# Tuning a minibinder against a CdiA tRNA nuclease domain

The target was a tRNA nuclease CdiA C-terminal domain-containing protein from Candidatus Saccharibacteria.

Target sequence: MRHISYKGGMVIIPANTNPWPHEQRVAKILALAGYRVEFIPEANLKTPDIYLNRTMFEIKSPITDNPKKIIRNVKRALEKCQNVIIDSSRVKGLTDESILRTIKSKVKDLPGLKRLILINKRDQIIDITALI

Starting binder sequence: GIKEEEAMPLAEASSIIEELHEEFEKKPDPKTKEKFLKLIELLAKLAENERFKKKYERYIESVKEVNNPEELKFLMEDFLDFLEDIIYFLLNQ

In silico complex, binder last:
């Protein structure tokens, strides 16, 4: 089990987890902002990725230039968890503003969604559902 | 290099599954499940990384039990995401 302390927060990586480098980057960004991030050992294909301060979240980091695929990723995450993090660091050809606008325009059309957090290309944490 | 040799069969599999998914969206075909399952089984046999092999086996179990077209679509999309993450990992380590 690995504990990585950041000022204000931490990342916990249990020995029986193998988070992707892009997921570890997301966890670091959140921990630097004061969150406690703990990766969840996979029990099945629907197991969410992390606990964020004791709340389960699914992380999606789409590799695409198509805004419709970003929304599709949120919908797929909802099959696993009502709390979703979208990491846009691997989205090509779209600006942070365009990505945010696209997600905000569709968020009310996503039944079952409780929390949606966007981590943009500038490593800013935007809680979209808190804004609406 | 060596990372490209590991990633290339996965990229080919990803392309095939993408075509299956697109064809299935236009016209649901029971044979799509069979083709998808056979491909995952091949990838599982060729896998050298035990983490990936276990994940392929979980997909195999789930696909075998699927009878709902919408659930099959979800599994195909989820598997494509998994393959894309593997390919990205292999090419960027």
């Amino acid at each position: 089990m690995r504990h990585i302390s950041y000022k204000g927060g931490m990342v916990i990586i249990p020995a029986n987890t193998n988070p992707w480098p892009h997921e570890q980057r997301v966890a670091k960004i959140l921990a630097l902002a004061g969150y406690r991030v703990e990766f969840i050992p996979e029990a099945n294909l629907k197991t969410p990725d992390i606990y964020l301060n004791r709340t389960m979240f699914e992380i999606k980091s789409p590799i695409t230039d198509n805004p419709k695929k970003i929304i599709r990723n949120v919908k797929r995450a909802l099959e696993k968890c009502q709390n979703v993090i979208i990491d846009s660091s691997r989205v090509k050809g779209l600006t942070d503003e365009s990505i945010l606008r696209t997600i905000k325009s569709k968020v009310k059309d996503l039944p079952g969604l409780k929390r949606l957090i966007l981590i943009n290309k500038r490593d800013q944490i935007i809680d979209i559902t808190a804004l609406i | 290099g060596i990372k490209e040799e590991e990633a290339m069969p996965l990229a080919e599999a990803s392309s095939i599954i993408e075509e299956l998914h697109e064809e299935f969206e236009k016209k649901p075909d029971p044979k799509t499940k069979e083709k998808f399952l056979k491909l995952i089984e091949l990838l599982a046999k060729l896998a050298e990384n035990e983490r990936f092999k276990k994940k392929y086996e979980r997909y195999i179990e789930s696909v075998k039990e699927v009878n709902n077209p919408e659930e099959l679509k979800f599994l195909m999309e989820d598997f494509l995401d998994f393959l894309e993450d593997i390919i990205y990992f292999l090419l960027n380590q």

Every structure here was computed, and every verdict on binding rests on a prediction about the interface, not a measurement.

## 1. F74Y, E77Q and D85Y

The swaps F74Y, E77Q and D85Y presumably made the binder far inferior to the starting design, which remained the template, the best design so far. In the binder's fourth helix, Phe74 had rested against target Lys46 and Glu79, while Glu77 and Asp85 formed salt bridges with target Arg76 and Arg90, respectively. Asp85 also touched target Trp20 and His22. The candidate could not be placed reliably. Removing acids that faced arginines may explain this, though no swap was tested alone.

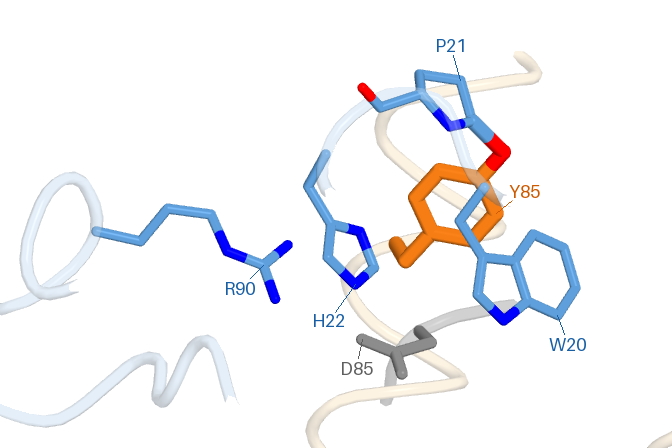
D85Y beside target Trp20, Pro21, His22 and Arg90, with the old side chain gray, the new one orange and target residues blue. Dashes in these pictures mark polar contacts in a single prediction; the description keeps to bonds found in a majority of the models.

## 2. K55N, D78Q and E84P

My read on K55N, D78Q and E84P was a probable large loss in affinity, so the template stood. Binder Lys55, in the third helix, had paired with target Glu42 and leaned on Leu45. Binder Asp78 had paired with target Lys80, and binder Glu84 grazed target Ile63. No dependable pose emerged. Neutral amides cannot form salt bridges, and proline tends to disrupt helices, so any of the swaps could have contributed.

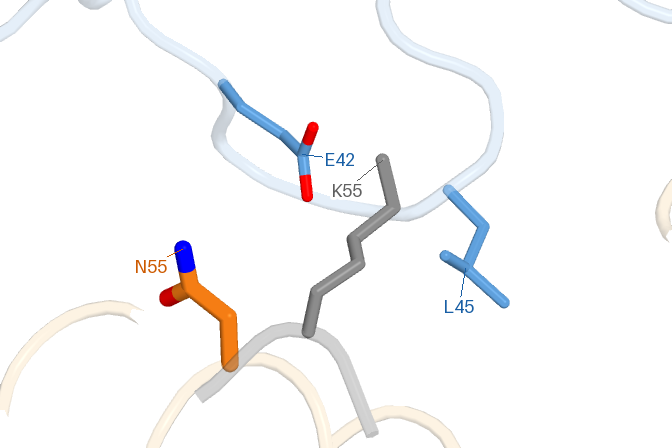
K55N near target Glu42 and Leu45, with the variant laid onto the earlier design's pose.

## 3. F52W and E77G

Per the model, binding after F52W and E77G moved sharply upward, and this candidate became the template. Binder Trp52, in the third helix, lay against target Trp20 as phenylalanine had, offering a broader aromatic face. Binder Gly77 gave up the salt bridge to target Arg76 and only brushed it, while binder Asp78 and Asp81 gained bridges to target Lys60.

The larger ring may have fitted better, or trimming position 77 may have let neighboring acids settle closer. The credit could not be divided, but the Glu77 bridge was evidently dispensable here.

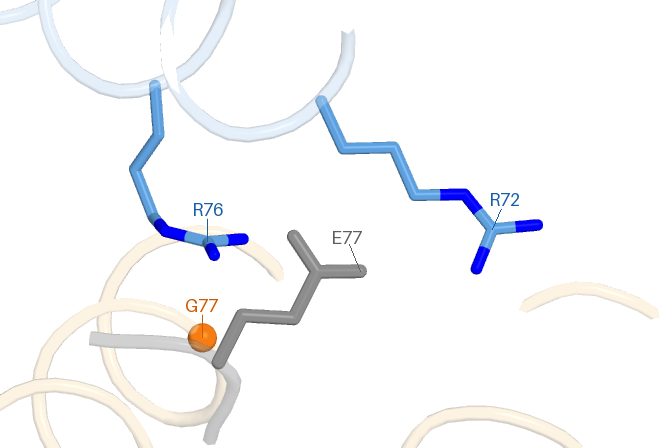
E77G with target Arg72 and Arg76.

## 4. R51Y, G77L and F89Y

Given R51Y, G77L and F89Y, the model expected diminished binding, and the template was kept. Binder Tyr51 still touched target Asn18 but lacked arginine's hydrogen bond to it. Binder Leu77 pressed against target Arg76, and binder Tyr89 kept phenylalanine's contacts with target Trp20 and Pro21. A new bridge from binder Glu22 to target Arg72 did not rescue the candidate. The missing hydrogen bond and the added bulk at 77 were both plausible causes.

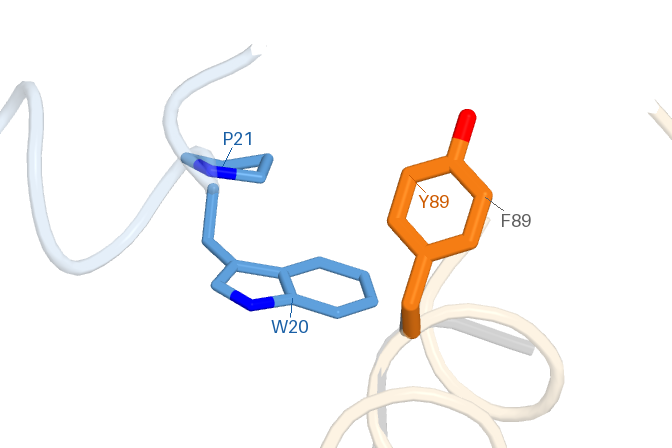
F89Y with target Trp20 and Pro21.

## 5. D78E, E84D and F89Y

D78E, E84D and F89Y presumably made the binder superior to the template, and all were carried forward. Binder Asp78 had bridged target Lys60 and Lys80. The longer Glu78 kept those partners and also bridged and packed against target Arg76, despite approaching the like charge of target Glu58. Binder Asp84 drew back to a glancing contact with target Ile63, while binder Tyr89 stayed on target Trp20 and Pro21.

Glutamate's reach into the basic cluster was the most suggestive explanation, although it was not isolated. F89Y had now appeared in both a predicted loss and a predicted gain, leaving its own effect unclear.

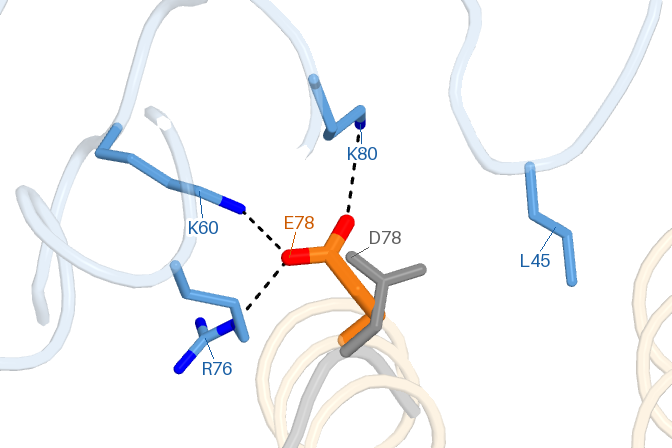
D78E among target Leu45, Lys60, Arg76 and Lys80.

## 6. E23D and Y88W

I read E23D and Y88W as probably making no real difference to affinity, so neither was adopted. Binder position 23, in the first helix, had no lasting target contact with either acid. Binder Trp88, late in the fourth helix, lay against target Ile63 and Arg90 just as tyrosine had. Either ring can cover a branched hydrocarbon and the flank of an arginine.

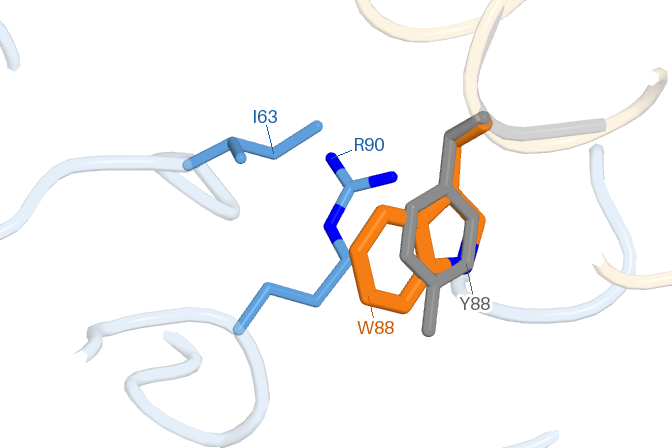
Y88W with target Ile63 and Arg90.

## 7. F74D, E78A and I86L

After F74D, E78A and I86L, modelled binding moved steeply downward, and the template stayed. Binder Phe74 had packed against target Lys46, Arg76, Glu79 and Lys80, whereas Asp74 offered only a bridge to Lys46. Binder Ala78 touched target Leu45 but lost all of glutamate's bridges. Binder Leu86 preserved isoleucine's contact with target Trp20.

The pose shifted. Binder Glu18 traded target Lys69 for Arg76, and binder Glu22 reached target Arg72, while binder Arg51 and Lys55 lost their packing on target Asn18 and Glu42, respectively. New salt bridges apparently could not replace the original fit.

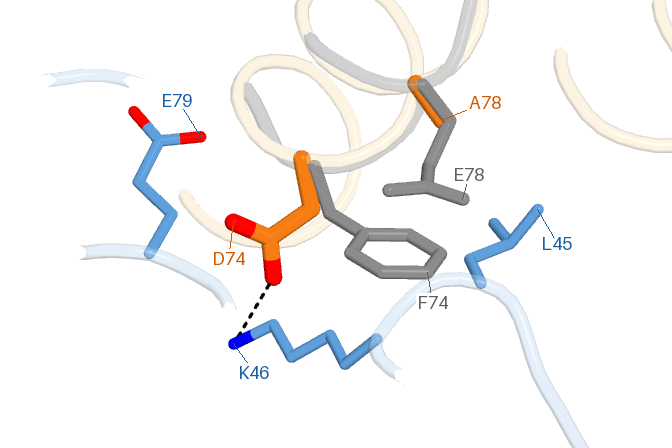
F74D and E78A near target Leu45, Lys46 and Glu79, with the old binder laid onto the new pose.

## 8. Y59F and Y88W

With Y59F and Y88W, the model expected essentially unaltered binding, and the template was retained. Binder Phe59, in the third helix, touched target Leu45 as tyrosine had, suggesting that this nonpolar contact needed no hydroxyl. Binder Trp88 again covered target Ile63 and Arg90, and binder Asp84 gained packing on Ile63 without evident benefit.

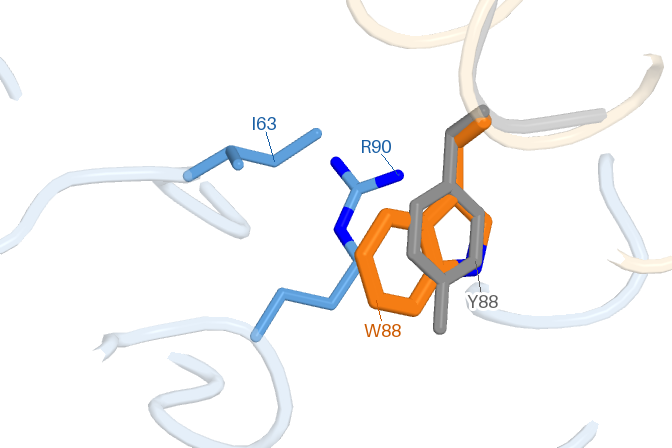
Y88W beside target Ile63 and Arg90.

## 9. H21E and Y88W

H21E and Y88W presumably left binding on par with the template, which stayed in place. Neither histidine nor glutamate at binder position 21, in the first helix, engaged the target steadily, so the added negative charge found no partner there. Binder Trp88 kept tyrosine's contacts with target Ile63 and Arg90.

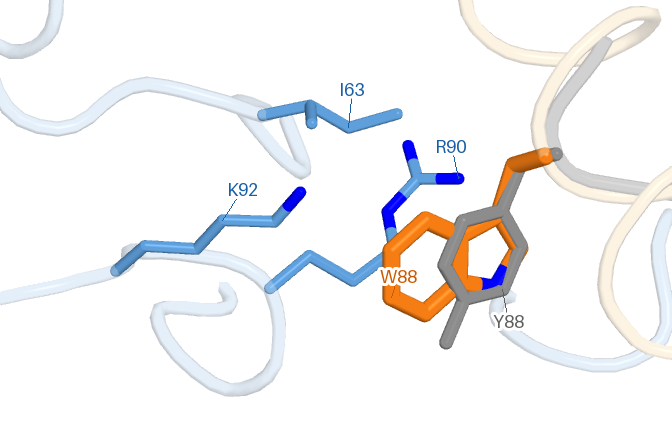
Y88W with target Ile63, Arg90 and Lys92.

## 10. S15A, R51Q and Y88W

My reading of S15A, R51Q and Y88W was that affinity probably changed little, and the swaps were set aside. Binder position 15 made no sustained target contact before or after, and binder Trp88 held its usual partners. Binder Gln51 was more informative, since it kept both the packing and the hydrogen bond to target Asn18. Hydrogen bonding therefore seemed more relevant there than positive charge.

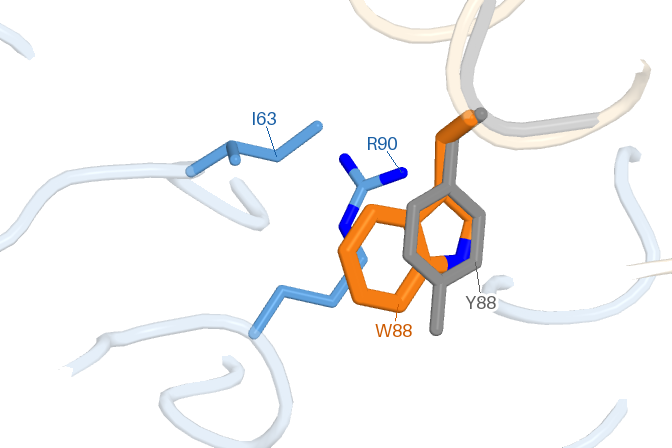
Y88W near target Ile63 and Arg90.

## 11. R51L, R58E and E78F

According to the model, R51L, R58E and E78F sent binding far downward, leaving the template unchanged. The candidate had no trustworthy pose, so only the old contacts offered clues. A leucine side chain could not reproduce binder Arg51's hydrogen bond to target Asn18. Binder Arg58 had packed on target Leu45 and bridged Glu42, which glutamate would tend to repel. Binder Phe78 had no charge to offer target Lys60, Arg76 and Lys80.

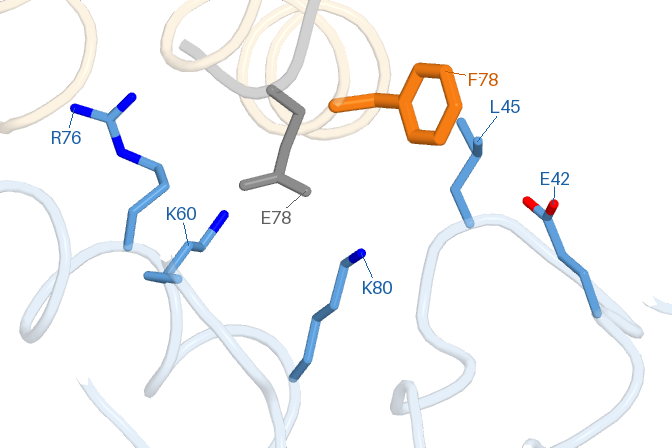
E78F with target Glu42, Leu45, Lys60, Arg76 and Lys80.

## 12. H21E, K45S and Y59F

For H21E, K45S and Y59F, the model anticipated much the same binding, and the template carried on. Binder positions 21 and 45, in the first and second helices, had no persistent target contacts in either form. Binder Phe59 again stood in for tyrosine against target Leu45, so the contacts that these positions supplied were preserved.

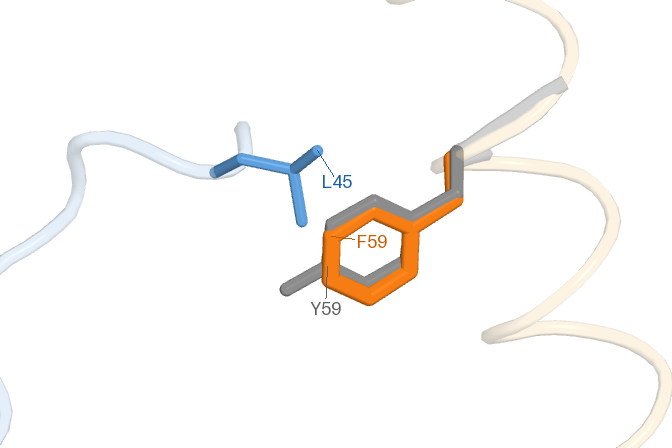
Y59F with target Leu45.

## 13. Y59F and E70K

Y59F and E70K presumably made the binder neither superior nor inferior, and the template held. Binder Phe59 maintained the contact with target Leu45. Reversing the charge at binder position 70, early in the fourth helix, was probably tolerated because neither side chain had a regular partner on the target.

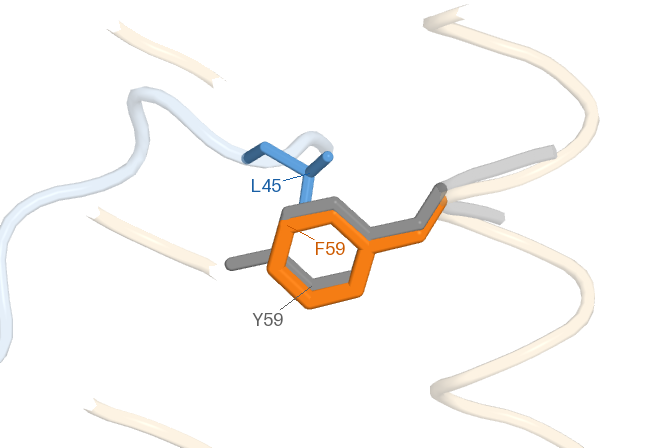
Y59F beside target Leu45.

## 14. R51Y and E78Y

My take on R51Y and E78Y was a probable large drop in affinity, so both were discarded. No convincing pose was found. Binder Tyr51 had already failed to keep the hydrogen bond to target Asn18 in candidate 4. Binder Tyr78 now also put a bulky, neutral ring where glutamate had bridged target Lys60, Arg76 and Lys80, which plausibly compounded the problem.

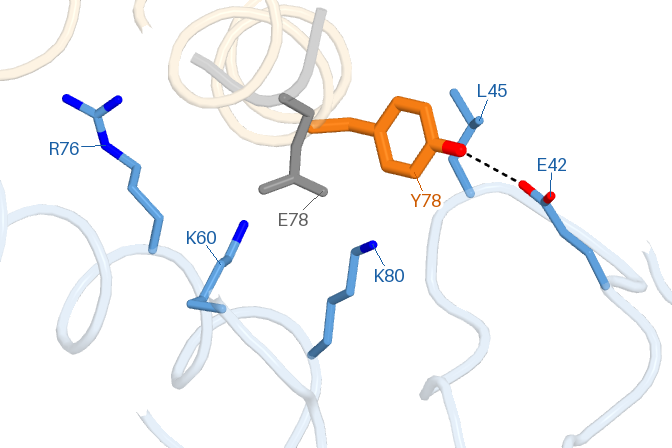
E78Y with target Glu42, Leu45, Lys60, Arg76 and Lys80.

## 15. Y88W and L91K

Predicted binding after Y88W and L91K moved neither up nor down, and the template remained. Binder Trp88 once more rested on target Ile63 and Arg90. Binder position 91, near the chain's end, made no steady target contact as leucine or lysine. Across its varied companions, the larger ring at 88 had shown no clear advantage.

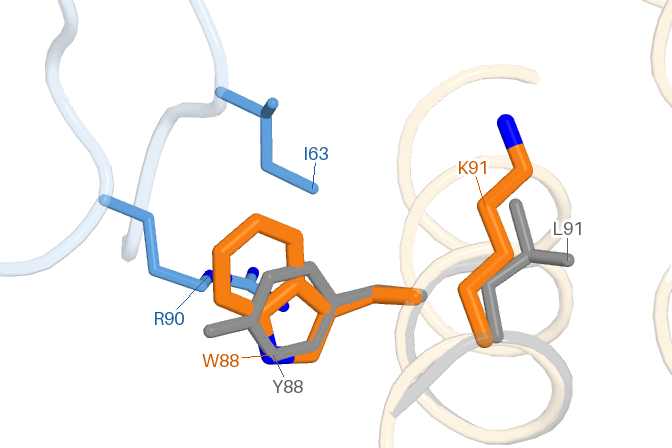
Y88W and L91K with target Ile63 and Arg90.

## 16. E25D, E78F and D85E

Given E25D, E78F and D85E, the model expected greatly diminished binding, and the template was kept. Binder Glu25 had only skimmed target Arg72, whereas binder Asp85 had touched target Trp20 and His22 and bridged Arg90. Both swaps preserved charge but changed reach, while E78F removed the acid facing the basic cluster.

The candidate could not be positioned with confidence. Every candidate without an acid at 78 had suffered a large predicted loss, though always alongside other swaps.

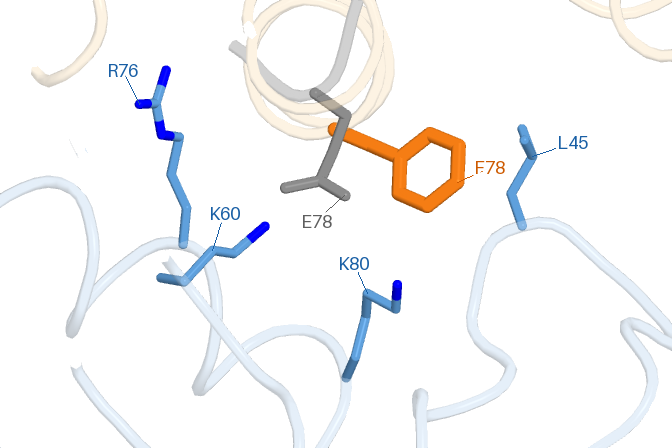
E78F among target Leu45, Lys60, Arg76 and Lys80.

## What the predictions favored

The best design was candidate 5, carrying F52W, E77G, D78E, E84D and F89Y. Its interface was modelled with confidence, and its predicted binding was far better than the starting design's.

Final binder sequence: GIKEEEAMPLAEASSIIEELHEEFEKKPDPKTKEKFLKLIELLAKLAENERWKKKYERYIESVKEVNNPEELKFLMGEFLDFLDDIIYYLLNQ

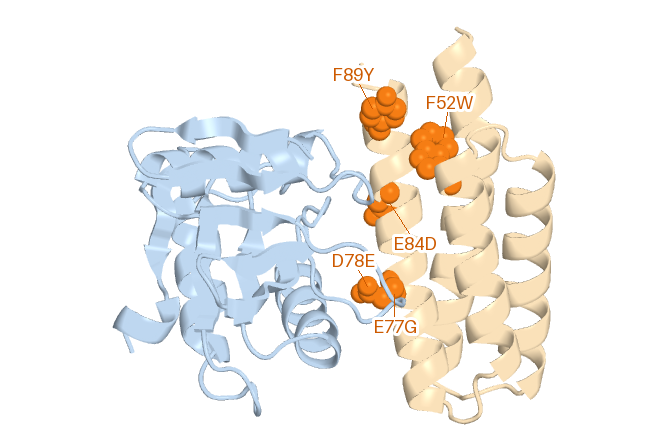
The whole final complex, with the target pale blue, the binder pale orange and side chains that differ from the start as orange spheres.

The predictions favored acids on the binder's fourth helix facing the target's basic residues: Glu78 for Lys60, Arg76 and Lys80, Asp81 for Lys60 and Arg76, and Asp85 for Arg90. Beside them, the best design kept an aromatic ring at binder position 74 and glycine at 77. Target Trp20 was covered by large nonpolar or aromatic side chains, namely binder Trp52, Phe82, Ile86 and Tyr89.

On the third helix, the predictions favored basic Lys55 and Arg58 opposite target Glu42, and arginine or glutamine at 51 to hydrogen-bond with target Asn18. Tyrosine or phenylalanine served at binder position 59, and tyrosine or tryptophan at 88. Swaps away from the interface offered no predicted gain.

Because swaps always came in groups, the warnings were inferences. The predictions argued against neutralizing binder position 78, replacing Asp85, stripping the ring from 74, losing the hydrogen bond at 51, removing positive charge at 55 or 58, and putting proline into the fourth helix.